The target is a DUF3828 domain-containing protein from Rhizobium, and the sequence shown may be only one domain of it.

Target sequence: MYYLRFAYVAASLLGFAAAASANEPLDPVKAVMEVAVKGKGEYFDPNSLMALYSLAFTRDMVAAMLKTKEKDGEMLLDYDPVIGGQDNCQLKNVTYKQGQQKGKKVTVRVEFSAMGCFGDKSVRRVDFDLVQEGYAVPTQWYFVDDIRHVEKDGKTTMSLRQQLKEMAAN

Starting binder sequence: MKKEISSPEGQRLFALVDLLLALLREKKGVSDEDIAEIKAEFEEFVEENGPFTPEQKAQLFEQMLKQFFEANE

The predicted pose of the binder on its target:
């Protein structure tokens, strides 16, 4: 049942996908946001999971996919899992503010307008929680560990990691 | 072969493989014998066909996830 056909995989390895370097906290955040800004691509395809997200995030995502039998991470929720909303306009005024690093963790706040085509000027706020992961010193890379939707006062209204854990538990 | 295992990209690939195998055991009840067989086949594949570029490692993980979900449908 679980036999993997690696002979066919070897023949198919000639294709390419550029993974973003995760050497700085902003790098993985901008890579994820590029999908939302361009309106093209996937947030949680296998290449992105390997390149942009922490092992803990990836475990929670795959566990949720297994439990729900949904292979597409964007389809696990009724809204855009990164920027929120369902029928977003093209994003406008995207800004990035890197917070203070605390040990191996740092948070980047992204702010933007998503509903301008409907005359709504409201600003959304998304916190990307990053973690350093490294397997050989000195190489340590930043990976997205959680994506949180936050209000103006800083209160978290949604944690993607928490949503994924709840889906995997049910 | 040793160089693949010691590189940061190779270690991350093996960590991701171990993550998938743990999920198979924990969530699908795959036997320890089947887990060991899958891991041995992966290690043999890497030995025979490596070393891989970072891009090839990402594609390998992508193909493993695809087969992983197809096997569990």

Every structure and every binding outcome described here is computed by structure prediction; none has been measured.

The baseline is the best design so far, at this point the starting design. A mutant combines I38M in helix 3 with A58V in helix 4 of the binder. I38 lies against the target's L4, and A58 touches the target's N47. Does the pair help?

Result: The mutant is a better predicted binder, so M38 and V58 join the baseline. M38 reaches the target's Y3 as well as L4, while V58 keeps its contact with N47. A longer, flexible methionine probably covers more of this greasy patch, though the two mutations are not tested apart.

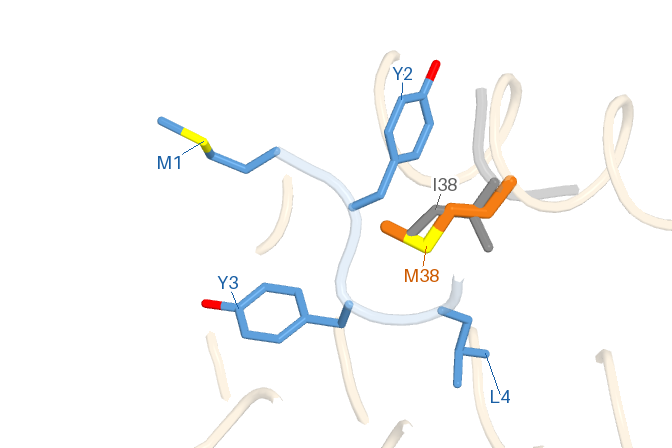
Close-up of I38M, with the old side chain in gray, the new one in orange and target residues M1, Y2, Y3 and L4 in blue. The close-ups each come from a single predicted structure, whose polar contacts are dashed; the text counts only contacts that most of the models share.

What happens when two larger side chains shrink or lose their charge? The next mutant carries R12M in helix 2 and F45V in helix 3. In the baseline, R12 forms a salt bridge with the target's E133, hydrogen-bonds through its side chain to the backbone of target residues L49, M50 and Y53, and lies against Y135 and F143. F45 covers the target's F6, V9 and A10.

Result: This is a far poorer predicted binder, and the baseline stands. The prediction does not place the mutant reliably, so no new contacts can be read. Methionine has no charge to offer E133, which probably hurts, but F45V may share the blame.

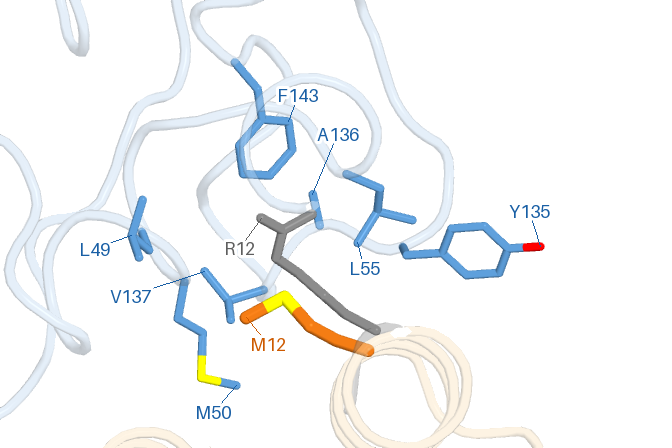
Close-up of R12M, laid onto the earlier design's pose, with target residues L49, M50, L55, Y135, A136, V137 and F143.

Can helix 4 take two tryptophans? K57W replaces a lysine that lies against the target's M50, and E62W replaces a glutamate resting on the target's P46.

Result: No; with both tryptophans in place the design is a far poorer predicted binder, and the baseline is unchanged. Its position on the target is too uncertain to give new contacts. The likely problem is bulk, since tryptophan is much larger than either original side chain, but which position suffers more is unknown.

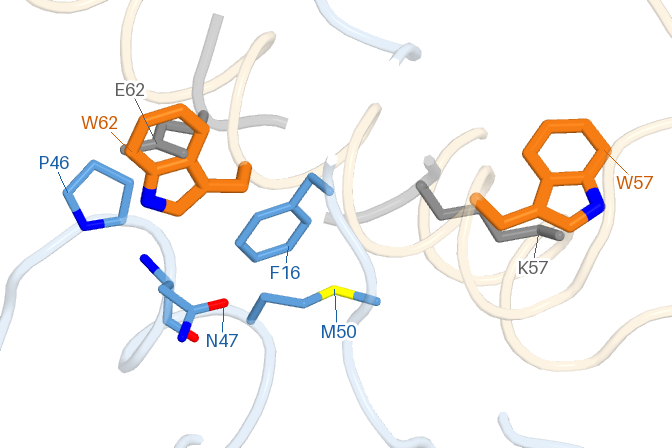
Close-up of E62W and K57W, with target residues F16, P46, N47 and M50.

Two leucines become methionines in the next mutant. L20M is in helix 2, where L20 only grazes the target's L4 and V62. L60M is in helix 4, where L60 sits against the target's V9 and L13. Is one greasy side chain as good as another here?

Result: The double mutant is a poorer predicted binder and is not kept. No dependable contacts emerge for either methionine. Leucine and methionine are similarly greasy, so the difference may lie in shape and flexibility; the contacts cannot settle it.

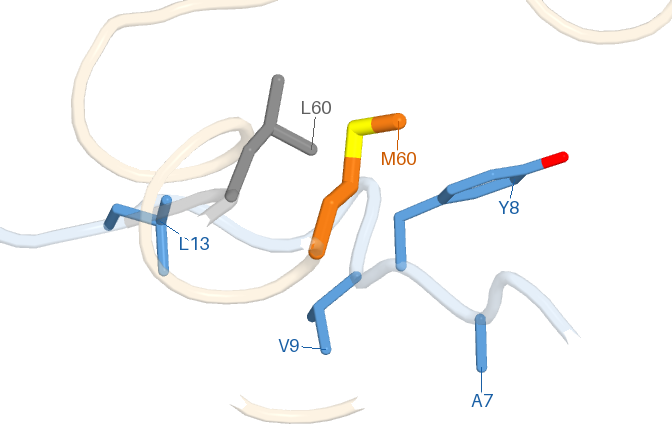
Close-up of L60M, with target residues A7, Y8, V9 and L13.

Might an aromatic ring replace the arginine at position 12? This mutant pairs R12Y with E41W in helix 3. R12 still has its salt bridge to the target's E133, its side-chain hydrogen bonds to the backbone of L49, M50 and Y53, and its contacts with Y135 and F143. E41 forms a salt bridge with the target's R5, and its side chain hydrogen-bonds to the backbone of F6.

Result: The mutant is a far poorer predicted binder, and the baseline remains. Again the model gives no trustworthy placement. Both mutations remove a charge that faces an opposite charge on the target, a plausible reason for the loss, though the two effects cannot be separated.

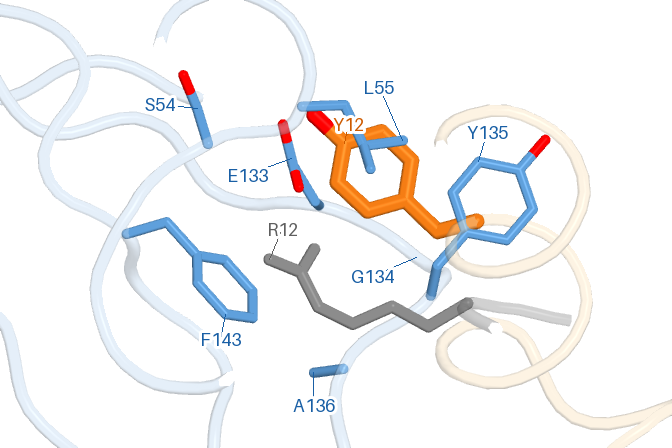
Close-up of R12Y, laid onto the earlier design's pose, with target residues S54, L55, E133, G134, Y135, A136 and F143.

Now the changes are smaller in character. E41D keeps the negative charge on a shorter side chain, at the position that pairs with the target's R5. F68L, in helix 4, replaces a ring that touches the target's L4, V62 and L66. Do these trims cost anything?

Result: On the contrary, the mutant is a far better predicted binder, and D41 and L68 enter the baseline. D41 has no steady contact with the target, and L68 keeps only L66. Elsewhere, binder residues L19, L23 and Q67 gain contacts with L55, L66 and L4, while K27 and F45 lose some. The smaller leucine may let neighbors settle closer, but the contacts do not fully explain so large a gain.

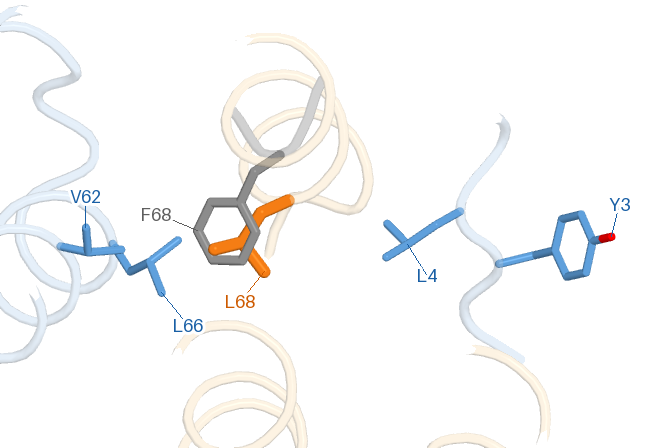
Close-up of F68L, with target residues Y3, L4, V62 and L66.

How does helix 4 respond to a positive charge at position 65? L65K replaces a leucine that touches the target's P46 and V62. It comes with L24I in helix 2, where L24 lies against the target's Y2.

Result: The mutant is a far poorer predicted binder, and the baseline holds. Its pose is not settled enough to list new contacts. A charged lysine is a poor match for greasy P46 and V62, so L65K is a reasonable suspect, although L24I is not cleared.

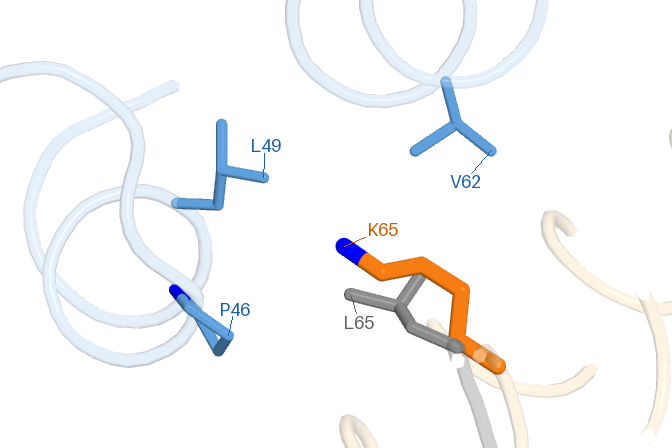
Close-up of L65K, laid onto the earlier design's pose, with target residues P46, L49 and V62.

Would a polar but uncharged side chain do better at the same place? L65N again removes the leucine beside the target's P46 and V62. Its partner is E37S in helix 3, where E37 makes only slight contact with the target's Y3.

Result: This version, too, is a far poorer predicted binder and is set aside. Neither new residue has a reliable placement. Asparagine is polar and smaller than leucine, so it probably covers P46 and V62 badly; the weak contact at E37 makes E37S a less obvious cause, but not an excluded one.

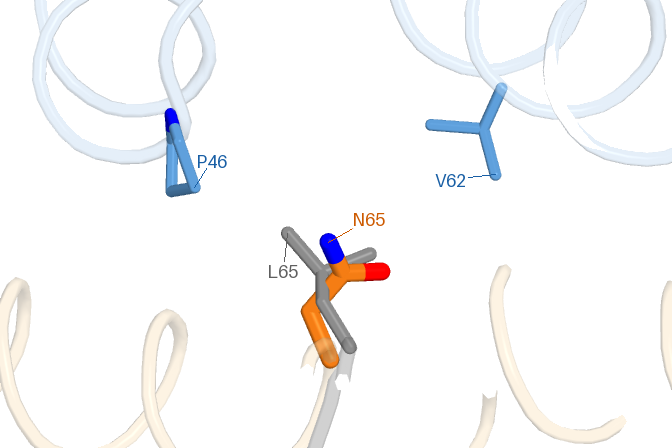
Close-up of L65N, with target residues P46 and V62.

F45V returns, this time with K57Q. In the current baseline, F45 touches the target's F6 and A7, and K57 just brushes the target's M50. Can valine stand in for phenylalanine here?

Result: The mutant is a poorer predicted binder, so the baseline stays. V45 has no steady contact with the target, whereas Q57 now rests on M50. The likely reason is that valine is too small to replace the ring against F6, though K57Q is changed at the same time.

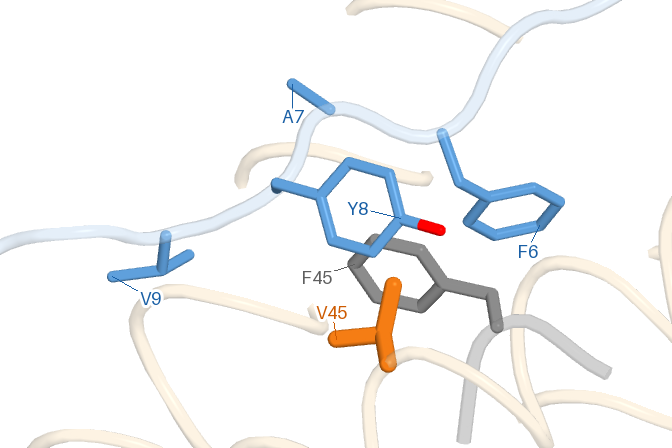
Close-up of F45V, with target residues F6, A7, Y8 and V9.

What if a small residue gains a charge while an aromatic one loses its ring? A15D is in helix 2, where A15 touches the target's L55. F69L is in helix 4, where F69 covers the target's M65, L66 and K71.

Result: The mutant is about as good a predicted binder as the baseline, and is not carried forward. D15 still touches L55, and L69 keeps M65 and L66 but loses K71. Because leucine is also greasy, it can probably preserve most of the ring's contact.

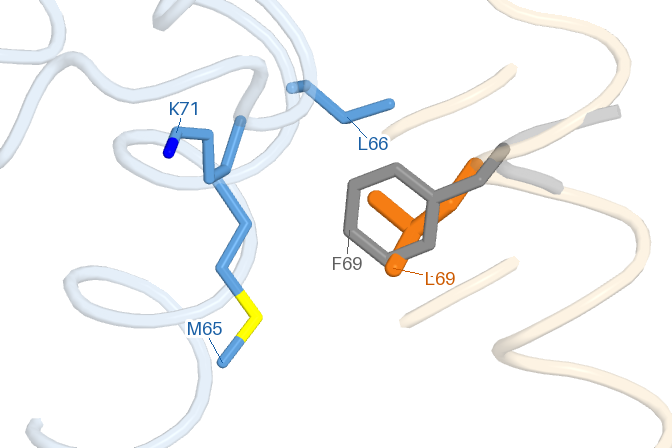
Close-up of F69L, with target residues M65, L66 and K71.

Next come P8Q in helix 2 and V58A in helix 4, the latter restoring the starting residue. P8 lies against the target's A136 and V137, and V58 against the target's N47. Does the design tolerate both?

Result: It is a poorer predicted binder with them, and the baseline is kept. Q8 touches the target's W141 instead of A136 and V137, while A58 still meets N47. Polar glutamine probably suits the greasy pair less well than proline, but the smaller alanine at 58 may also contribute.

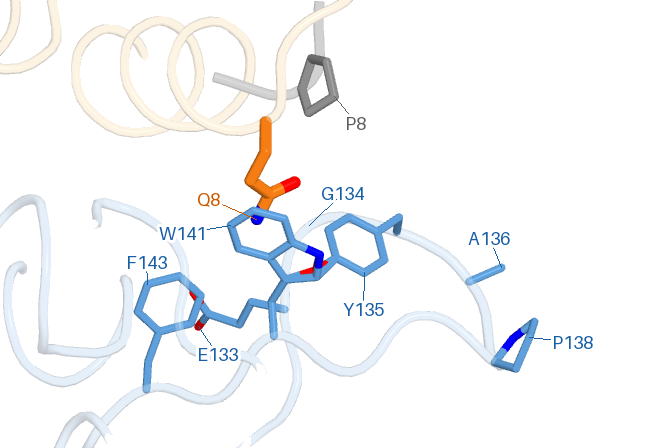
Close-up of P8Q, with target residues E133, G134, Y135, A136, P138, W141 and F143.

Two more helix 2 positions change together. E9L replaces a glutamate that lightly contacts the target's W141, and L19V trims a leucine that touches the target's L55, T58 and R59. Is the exchange worthwhile?

Result: The mutant is a better predicted binder, and L9 and V19 become part of the baseline. L9 now lies against both M50 and W141, while V19 keeps L55 and R59 but gives up T58. A greasy leucine probably suits M50 and W141 better than a charged glutamate; the share due to L19V is unknown.

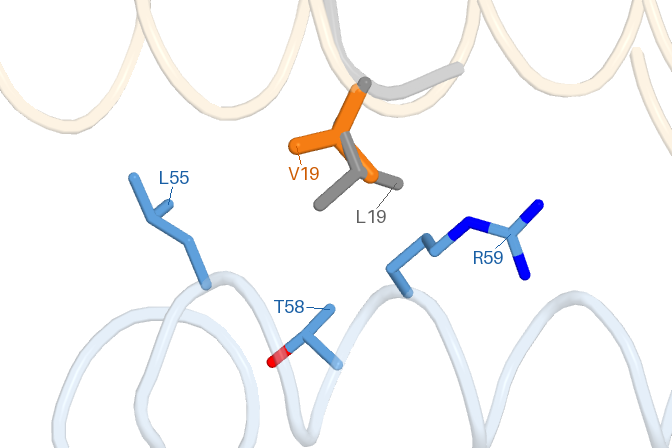
Close-up of L19V, with target residues L55, T58 and R59.

How much does the ring at position 42 matter? F42I, in helix 3, removes a phenylalanine resting on the target's F6. K27Q, in helix 2, replaces a lysine with only marginal contact to the target's A63 and A168.

Result: The mutant is a poorer predicted binder, leaving the baseline as it was. Q27 gains the target's L66, but I42 has no steady contact. Losing the aromatic ring beside F6 is the likelier cost.

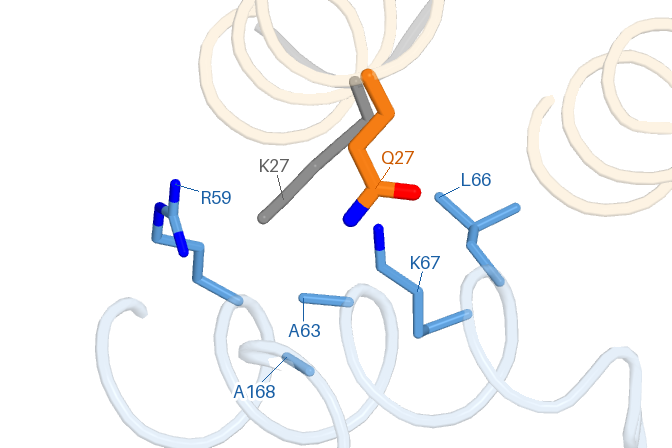
Close-up of K27Q, with target residues R59, A63, L66, K67 and A168.

Can a histidine replace a buried-looking leucine? L23H, in helix 2, alters a side chain that touches the target's R59, V62 and A63. E73N changes the binder's last residue, which has no steady contact with the target.

Result: The mutant is a far poorer predicted binder and is rejected. H23 touches V62, A63 and L66, and its side chain hydrogen-bonds to the backbone of R59, yet binder residue E26 loses its salt bridge with R59. Histidine's polarity probably fits this greasy surface poorly; N73 still touches nothing steadily.

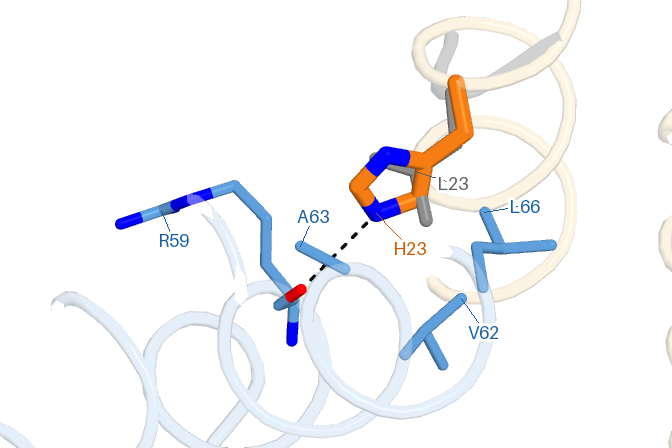
Close-up of L23H, with target residues R59, V62, A63 and L66.

Position 42 is tested again, now with a charge. F42E replaces the phenylalanine on the target's F6, and K27H replaces the lysine near the target's A63 and A168. What follows?

Result: The mutant is a far poorer predicted binder, and the baseline survives. H27 reaches the target's L66, but E42 has no steady contact, and the whole pose shifts. A negative charge is probably a bad neighbor for greasy, aromatic F6.

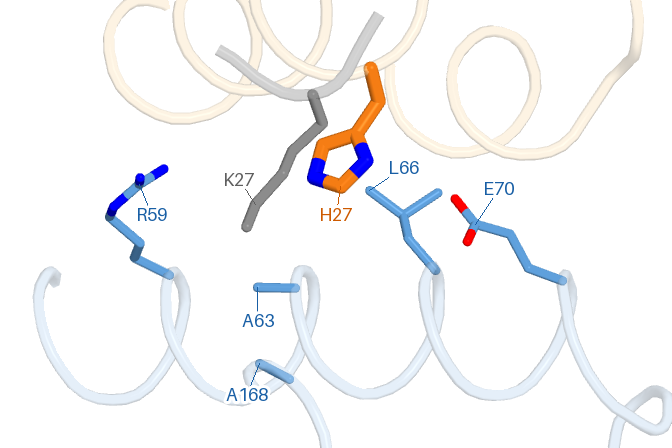
Close-up of K27H, with target residues R59, A63, L66, E70 and A168.

The overall best is therefore the baseline carrying E9L, L19V, I38M, E41D, A58V and F68L, a far better predicted binder than the starting design.

Final binder sequence: MKKEISSPLGQRLFALVDVLLALLREKKGVSDEDIAEMKADFEEFVEENGPFTPEQKVQLFEQMLKQLFEANE

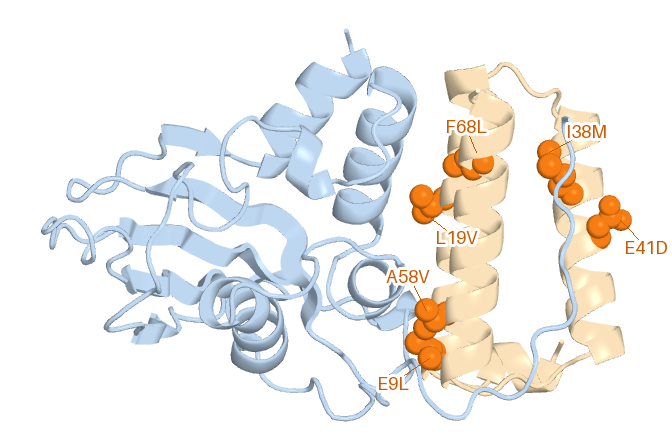
The whole final complex, with the target in pale blue, the binder in pale orange and the side chains that differ from the start as orange spheres.

What does this target want from a binder? The predictions favor a mostly greasy surface with a few well-placed charges. In helix 2, arginine at 12 faces the target's E133, and both uncharged replacements accompany large losses. Leucine at 9 suits M50 and W141, and leucine at 23 suits V62 and A63 better than histidine appears to. In helix 3, phenylalanines at 42 and 45 cover F6; every replacement tried there comes with a loss, the charged one at 42 with a large one. In helix 4, leucine at 65 belongs against P46 and V62, where both polar substitutes fare badly.

Size matters too. Methionine at 38 and leucine at 68 appear in improved mutants, while leucine at 69 seems tolerated. The predictions advise against tryptophan at 57 and 62 together, and against polar or charged side chains facing the greasy patches. Nearly all these mutations are tested in pairs, so each single-position lesson remains an inference.